# A nanobody against a Paraburkholderia nickel-binding protein

The target is a nickel-binding protein from Paraburkholderia, or possibly one domain of it: MSYVVVERSFPTPQSDADLSVVEDRLAACSDLHGIVWKRSVVSIDRMHMICEYEAPDAETVRKVQREGSSVFDHIWSGDVIES

The starting binder is a 119-residue nanobody: EVQLVESGGGVVQPGGSLRLSCAASGSRVRYNTMAWYRQAPGKQRELVALIKSDGSTESADSVKGRFTISRVNAKDTVYLQMNSLRPEDTALYYCYMYRERMFGDDEYWGQGTLVTVSS

A model of the two together, with the target as the first chain:
């Protein structure tokens, strides 16, 4: 299992309802591929977002994002450093 | 759509054993927290045992040493082995799946399977 980050940019500000639609669209495929949502950070202007997952690897996350027709800028693996 | 189907409940004598099964469809057991809950008449539903995605388990104090949760990921099936059954274990036993979401967590419940321990 790896920690995987997805960076997203949107052309318009995203409400919580807009973001919920994106999550719902990805849910079934994420479940089947072992992708577990951990945390998200959305910018104050609500046009940029980071989603963090535990997943088998970044390629699995990339596959699921493409199959769900989700928009992403970058997907990469990392280690968590916390306070 | 996630569905959880329990089986294996029945009537057993005190001191006996039963093995409950929960078959999951629409999601994978491997990647989710799975649990067994029970509800006796007139009581609140209570956690019996859980198994996390990493395979670690927890059990209620009232069943420690007697009940064991396990899973077979390839079958998407969770089990509860119940040994040394007592009349107070009589309850409707529910399979449960938990998933964290960005907006609200997902919880899924089975229909329940009845366990009766007759004195």
């Amino acid at each position: 299992m790896s920690y995987v980050v997805v960076e997203r940019s949107f052309p318009t500000p995203q409400s919580d309802a807009d973001l919920s639609v994106v999550e719902d669209r990805l849910a079934a495929c994420s479940d089947l591929h072992g992708i577990v949502w951990k945390r998200s950070v959305v910018s104050i202007d609500r046009m940029h977002m980071i989603c963090e997952y535990e997943a088998p690897d970044a390629e699995t996350v990339r596959k699921v994002q493409r199959e769900g027709s989700s928009v992403f800028d970058h997907i990469w693996s990392g280690d968590v450093i916390e306070s | 759509e996630v569905q959880l189907v329990e089986s294996g409940g029945g009537v057993v004598q005190p001191g006996g054993s039963l093995r409950l099964s929960c078959a999951a469809s629409g999601s994978r057991v491997r990647y989710n927290t799975m649990a067994w809950y029970r509800q006796a008449p007139g009581k609140q539903r209570e956690l019996v045992a859980l198994i996390k995605s990493d395979g670690s388990t927890e059990s209620a104090d009232s069943v420690k040493g007697r009940f064991t949760i396990s899973r077979v990921n390839a079958k998407d099936t969770v089990y509860l082995q119940m040994n040394s059954l007592r009349p107070e274990d009589t309850a409707l036993y529910y399979c449960y799946m938990y998933r964290e979401r960005m907006f609200g967590d997902d919880e899924y419940w089975g229909q329940g399977t009845l366990v009766t321990v007759s004195s």

No binding measurements enter this account; every structure and effect is predicted. Residues are numbered sequentially along each chain, without an antibody numbering scheme.

The site on the target combines an acidic helical surface (Asp16, Leu19, Ser20, Glu23, Asp24 and Asp31), a loop containing Gly34 and Ile35, and strands bearing Val36, Trp37, Ser40 and Met49. The nanobody approaches with CDR1 and CDR3. Each trial mutates the baseline, the best design up to that point, and is judged against it.

## CDR3 against the helical surface and strands

Trial 1 combines R101D and F103W. Binder Arg101 packs against target Glu23 and forms salt bridges with Glu23 and Asp24, while binder Phe103 rests on target Asp16, Leu19 and Ser20. In this variant, predicted binding is weaker than in the baseline. No reliable pose emerges. An aspartate facing carboxylates should be repelled, though the bulkier tryptophan may also contribute.

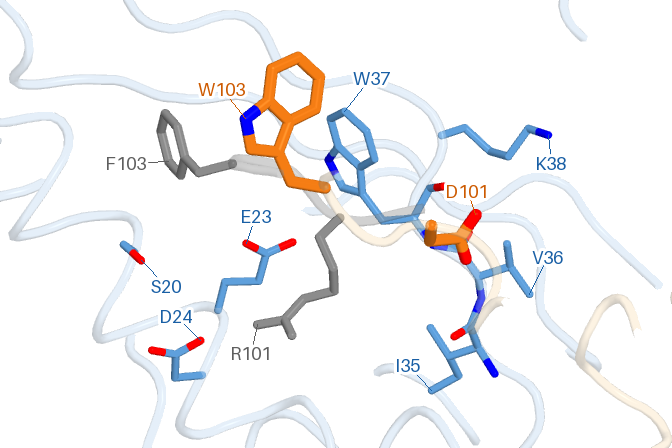
R101D and F103W laid onto the earlier pose near target Glu23, Asp24 and Trp37, with old side chains gray, new ones orange and target residues blue. These views use one predicted model apiece and draw its polar contacts as dashes; some don't hold up in repeat predictions, and the text doesn't count them.

Trial 2 makes E100Q, M102Y and F103V. Binder Glu100 grazes target Trp37. Next to it, Met102 lies on target Trp37, Ser40 and Met49 and hydrogen-bonds through its backbone to Glu23, and Phe103 covers the Leu19 patch. These mutations reduce predicted binding, and the model cannot place the nanobody with confidence. A rigid tyrosine may fit poorly where flexible methionine lay, and valine has less reach than phenylalanine.

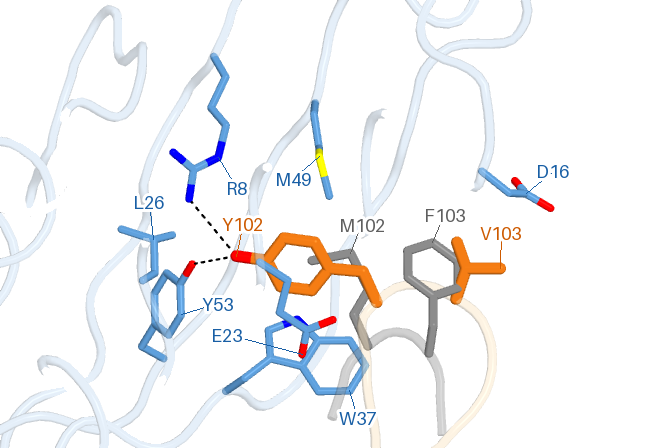
M102Y and F103V, with target Asp16, Glu23, Trp37 and Met49.

Trial 3 brings Y31I, R99P and F103Y. Binder Tyr31 leans on target Gly34, Arg99 forms a salt bridge with target Asp31, and Phe103 sits over target Leu19. So mutated, the nanobody is expected to bind less strongly. Its position is uncertain. Proline cannot keep the salt bridge and constrains the backbone, which makes it a plausible but unproven cause.

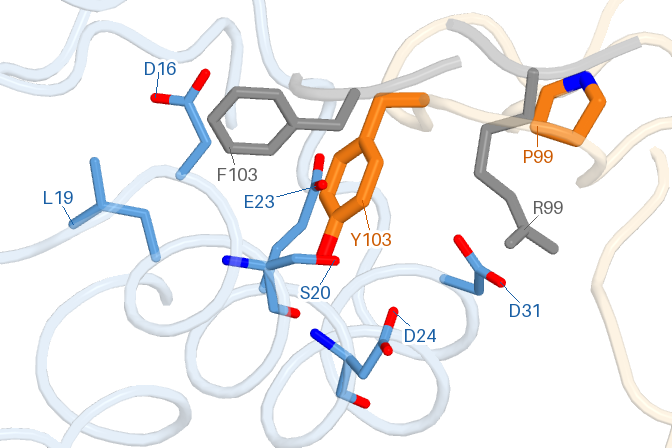
F103Y and R99P laid onto the earlier pose, with target Leu19, Ser20 and Asp31.

Trial 4 pairs R101P with F103R, replacing the binder's partner for target Glu23 and Asp24 and its ring over Leu19. Introduced into the baseline, they produce a predicted loss in binding. There is no dependable pose to inspect. The positive charge moves two residues along the loop, where it probably replaces neither the salt bridges nor the aromatic packing.

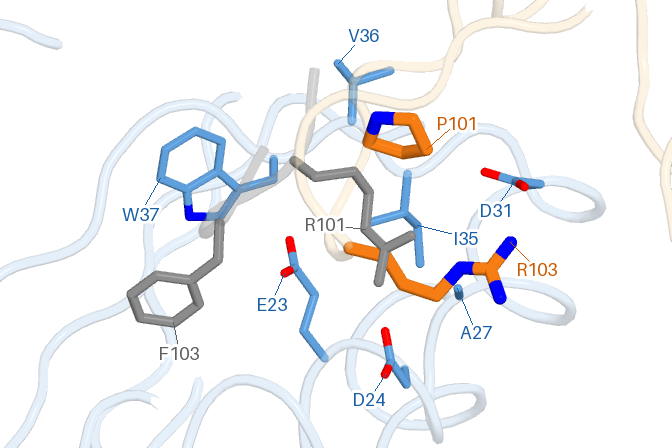
F103R and R101P laid onto the earlier pose, with target Glu23, Asp24 and Trp37.

Trial 5 makes S27G, M102L and F103P. Binder Ser27 only brushes target Asp31, whereas Met102 and Phe103 pack around target Trp37 and Leu19, respectively. This combination tends to worsen predicted binding. The docking is unresolved. Leucine stays hydrophobic but branches, and proline removes the aromatic ring, so the loop may no longer match the surface.

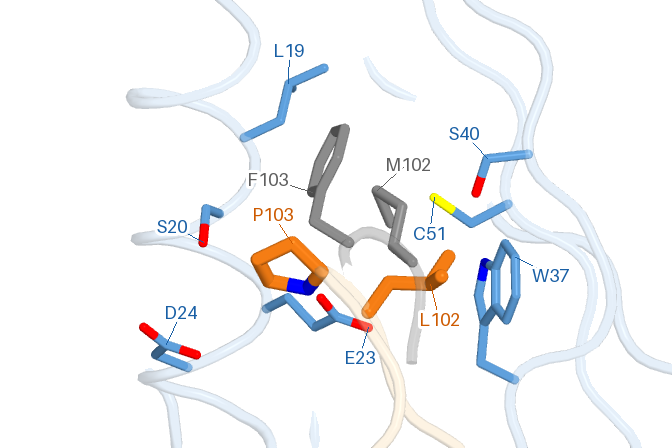
M102L and F103P laid onto the earlier pose, with target Leu19, Glu23 and Trp37.

## Binder position 31 and the CDR3 contacts

Trial 6 is Y31F alone, removing the hydroxyl from the binder ring that touches target Gly34. Predicted binding is about as strong as in the baseline, which stays in place. The hydroxyl appears to add little, although the pose is too uncertain to say what the phenylalanine touches.

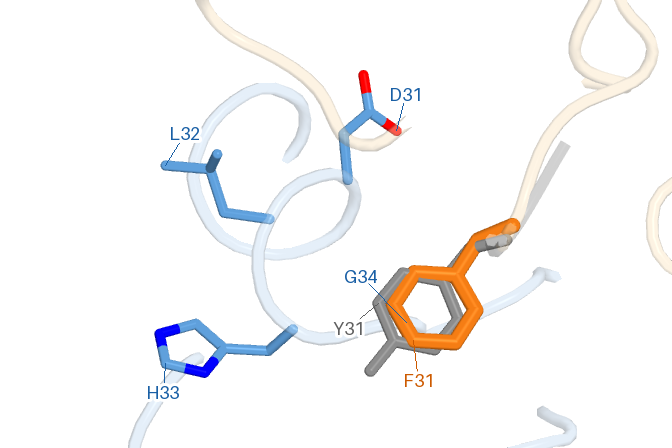
Y31F, with target Asp31, Leu32, His33 and Gly34.

Trial 7 uses Y31D and F103E, exchanging the binder rings on target Gly34 and on the Leu19 patch for acids. The pair reduces modelled binding and leaves no trustworthy pose. Both add negative charge opposite an already acidic surface, so repulsion is a reasonable guess, along with lost packing.

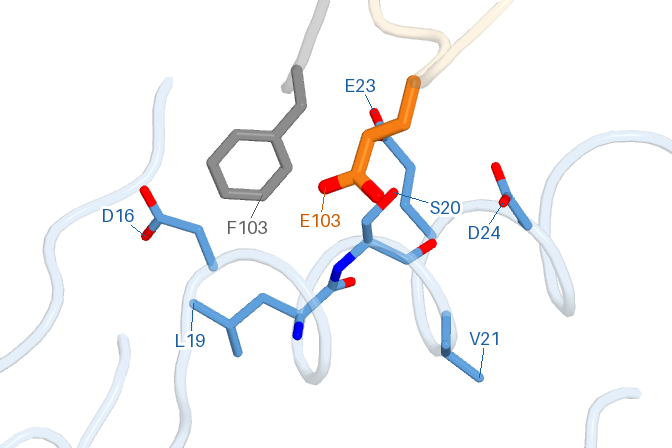
F103E laid onto the earlier pose, with target Asp16, Leu19, Ser20 and Glu23.

Trial 8 combines Y31N, E100K and R101K. Binder Tyr31 contacts target Gly34, Glu100 skims Trp37, and Arg101 pairs with Glu23 and Asp24. With these mutations the nanobody is predicted to bind more strongly, and all three enter the baseline.

Binder Asn31 hydrogen-bonds to target Asp31 and packs on Val36, and Lys100 settles against target Trp37. Lys101 keeps the Glu23 packing and the Asp24 salt bridge, but not the bridge to Glu23. Binder Ser27 and the Arg28 backbone gain hydrogen bonds to target Asp31, and Arg28 also packs against it, while Arg99 loses its bridge there. Closer CDR1 contact and the swap of an acid for a base at 100 could both help.

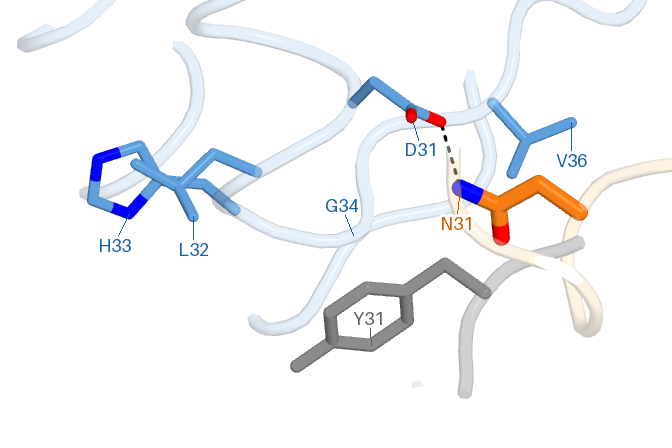
Y31N, with target Asp31, Gly34 and Val36.

Trial 9 is the reversion K101R, where the binder lysine packs on target Glu23 and pairs with Asp24. It produces essentially no net change in predicted binding, so lysine stays. Arginine recovers the Glu23 bridge, and binder Arg99 regains target Asp31, but binder Arg28 and Asn31 lose their contacts with that aspartate. These shifts may offset each other. Either base seems to serve, which suggests the previous gain came from position 31, position 100 or both.

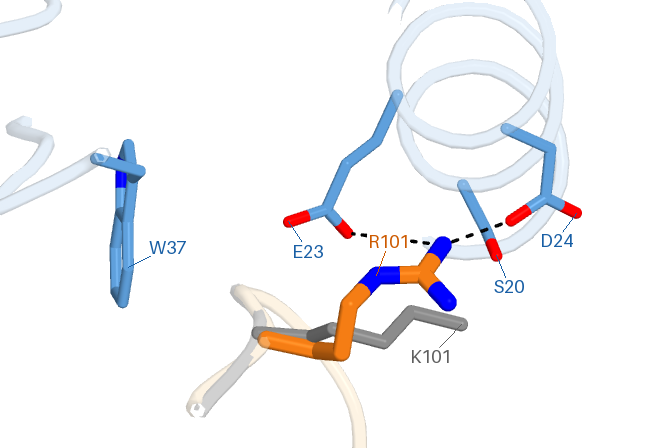
K101R, with target Ser20, Glu23, Asp24 and Trp37.

Trial 10 makes S27N, N31Y and M102N. Binder Ser27 and Asn31 both hydrogen-bond to target Asp31, with Asn31 also on Val36, and Met102 packs on target Trp37 and Met49. Together the mutations tend to worsen predicted binding by a large margin. No convincing pose remains. A short, polar asparagine looks ill suited to the Trp37 surface, but the CDR1 hydrogen bonds are put at risk too.

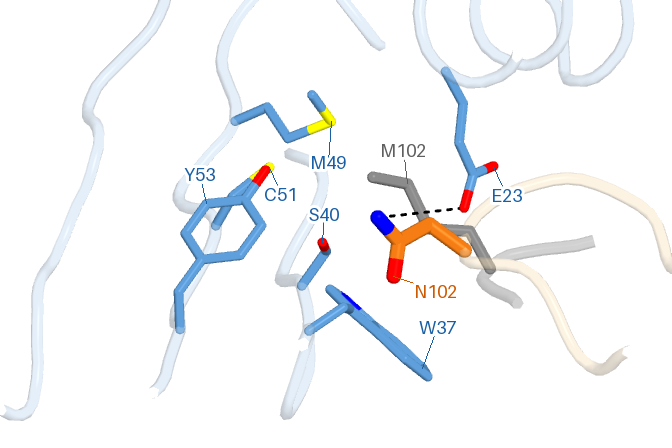
M102N, with target Glu23, Trp37, Ser40 and Met49.

Trial 11 combines K100T, K101R and F103L, at the binder residues touching target Trp37, the Glu23 and Asp24 pair, and the Leu19 patch. This variant's computed binding is weaker than the baseline's, and its placement is unclear. Since K101R alone was neutral, suspicion falls on the lost charge and reach at 100 or the lost ring at 103.

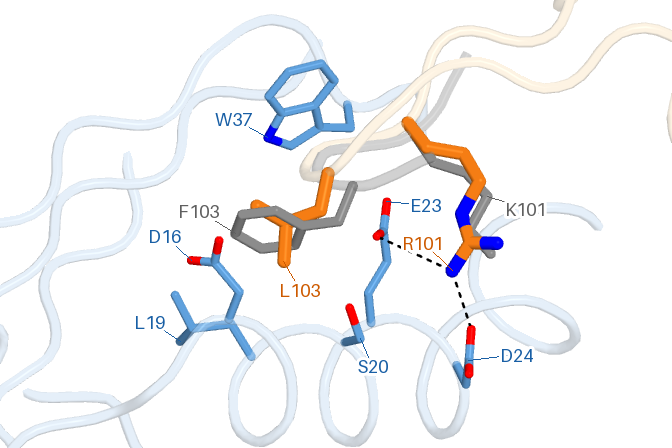
F103L and K101R, with target Leu19, Ser20, Glu23 and Asp24.

## Around target Asp31 and Val36, and along CDR3

Trial 12 pairs R28Q with N31G. Binder Arg28 packs on target Asp31 and hydrogen-bonds to it through the backbone, while binder Asn31 bonds to the same aspartate and touches Val36. The mutations greatly boost predicted binding, and both are carried forward.

Gln28 packs on and hydrogen-bonds to target Asp31, and also bonds to the backbone of target Ile35. Gly31 hardly reaches Val36, but binder Arg30 now packs on target Gly34 and Val36, and Arg99 recovers its bridge to target Asp31. The Ser27 hydrogen bond and the Lys100 packing are lost. Glutamine's amide can both donate and accept hydrogen bonds, and glycine may give CDR1 room to reseat, though their separate shares are unknown.

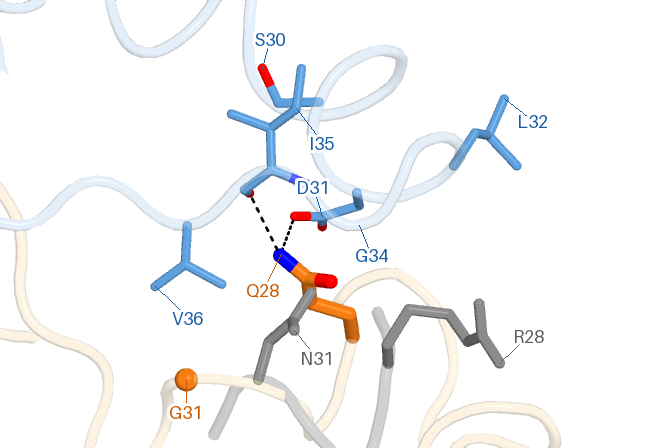
R28Q and N31G, with target Asp31, Gly34, Ile35 and Val36.

Trial 13 makes G26V, K100R and F103H. Binder Gly26 and Lys100 are marginal contacts with target Asp31 and Trp37, respectively, and Phe103 still covers target Asp16, Leu19 and Ser20. So changed, the nanobody is expected to bind far less strongly.

Val26 packs on target Asp31, and Arg100 only skims Trp37 and Lys38. His103 keeps Ser20 but leaves Asp16 and Leu19 to pack on and hydrogen-bond with Glu23. Binder Lys101 loses its Asp24 bridge, Arg30 moves from target Gly34 and Val36 to Met1, and Ser27 gains a backbone hydrogen bond with target Asp31. The new bonds apparently do not repay the lost packing and salt bridge.

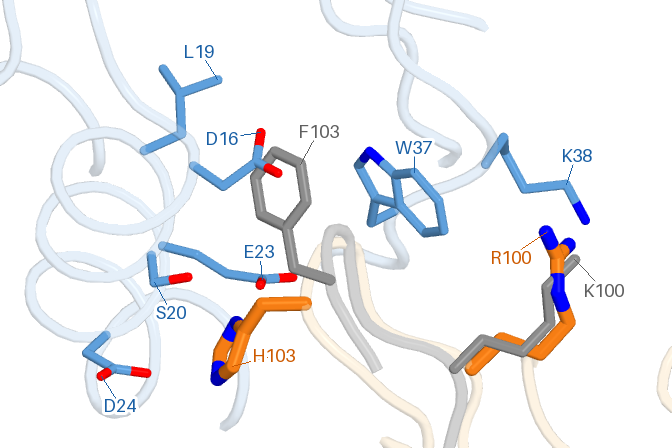
F103H and K100R, with target Leu19, Ser20, Glu23 and Trp37.

Trial 14 combines G31R and R99K. Binder Gly31 lies just within reach of target Val36, and Arg99 is paired with target Asp31. The mutations produce a large predicted loss in binding, with no credible pose. Arginine at 31 may crowd the reseated CDR1, or lysine at 99 may fail to reproduce the guanidinium's reach and geometry.

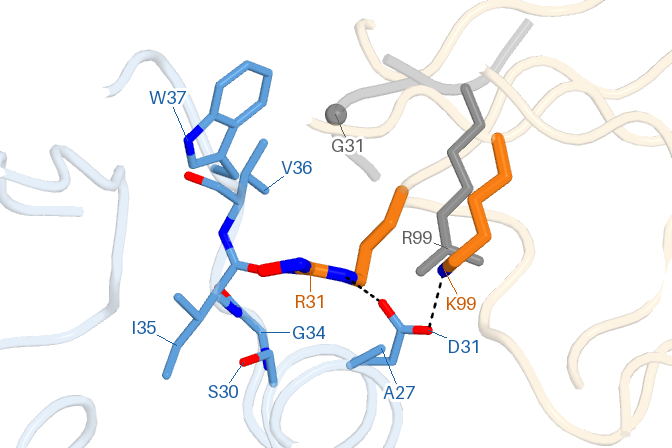
G31R and R99K, with target Asp31, Gly34 and Val36.

Trial 15 is S27I alone, at a binder serine that now makes only glancing contact with target Asp31. It tends to improve predicted binding and joins the baseline. Isoleucine touches the aspartate just as lightly, so the contacts do not explain the gain. An effect on the shape of CDR1 is one possibility.

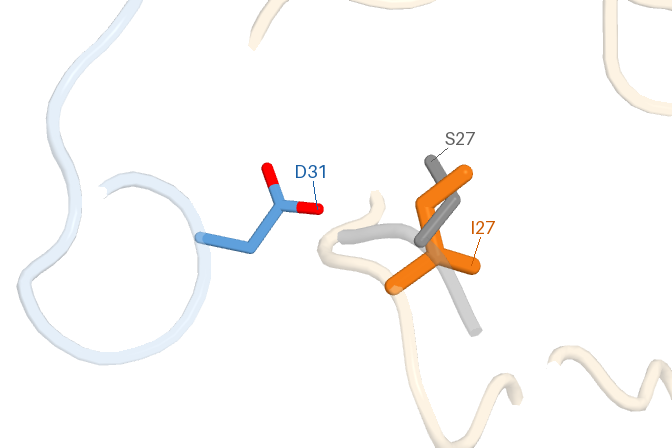
S27I, with target Asp31.

Trial 16 pairs R30S with K101N. Binder Arg30 packs on target Val36, and Lys101 lies against Glu23 while bridging to Asp24. In this variant, modelled binding is much weaker than in the baseline, and the pose is indeterminate. Both mutations shorten a side chain and remove a positive charge, probably sacrificing packing as well as attraction to the acidic site.

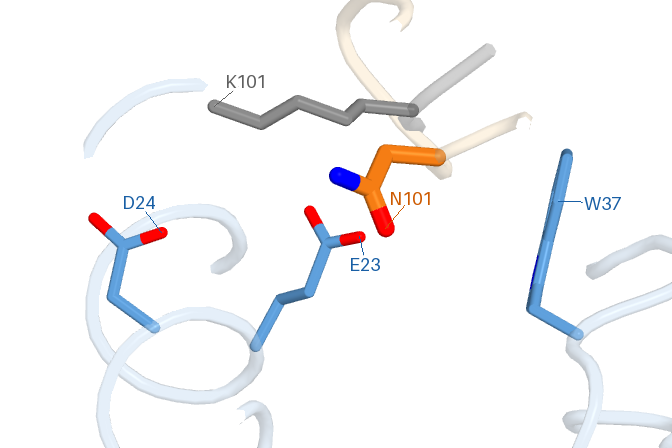
K101N, with target Glu23, Asp24 and Trp37.

Trial 17 makes I27Y, R99Y and F103L. Binder Ile27 is at the fringe of target Asp31, Arg99 forms a salt bridge with it, and Phe103 packs on the Leu19 patch. The mutations sharply reduce predicted binding, and the model finds no secure placement. Tyrosine cannot supply a salt bridge and leucine offers no flat ring, but the cost cannot be assigned to one mutation.

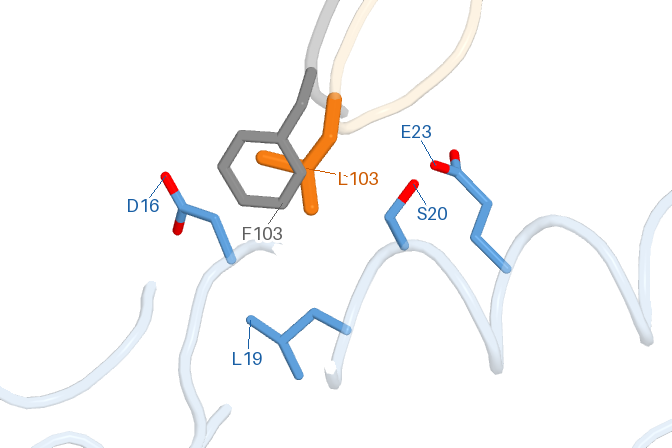
F103L, with target Asp16, Leu19, Ser20 and Glu23.

## The interface as a whole

The best design is the one from trial 15: EVQLVESGGGVVQPGGSLRLSCAASGIQVRGNTMAWYRQAPGKQRELVALIKSDGSTESADSVKGRFTISRVNAKDTVYLQMNSLRPEDTALYYCYMYRKKMFGDDEYWGQGTLVTVSS

It carries S27I, R28Q, Y31G, E100K and R101K relative to the start. Its predicted binding is far stronger, and its interface is modelled with confidence.

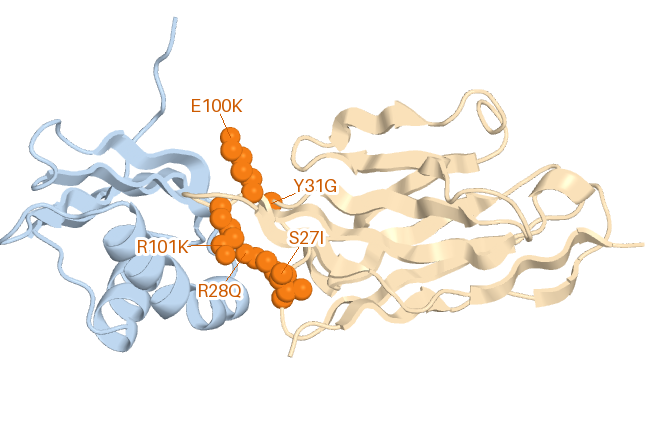
The final complex, with the target pale blue, the binder pale orange and the side chains that differ from the start as orange spheres.

In CDR3, the predictions favor basic residues facing the target's acids: arginine at 99 for target Asp31, and lysine or arginine at 101 for Glu23 and Asp24. They favor keeping binder Met102, a flexible hydrophobic side chain on target Trp37 and Met49 with a backbone bond to Glu23, and Phe103 as a nonpolar ring over target Asp16, Leu19 and Ser20. Every variant altering 99, 102 or 103 fares worse, though none changes one of them alone.

In CDR1, they favor glutamine at 28 to link target Asp31 with the Ile35 backbone, together with glycine at 31 and a long Arg30 lying on target Val36. Binder Ile27 is favored and Lys100 is carried along, although neither makes substantial contact in the final complex.

The predictions argue against adding acids opposite this site, putting prolines in the contacting stretch of CDR3, crowding binder position 31, or trading the packing at 102 and 103 for polar side chains.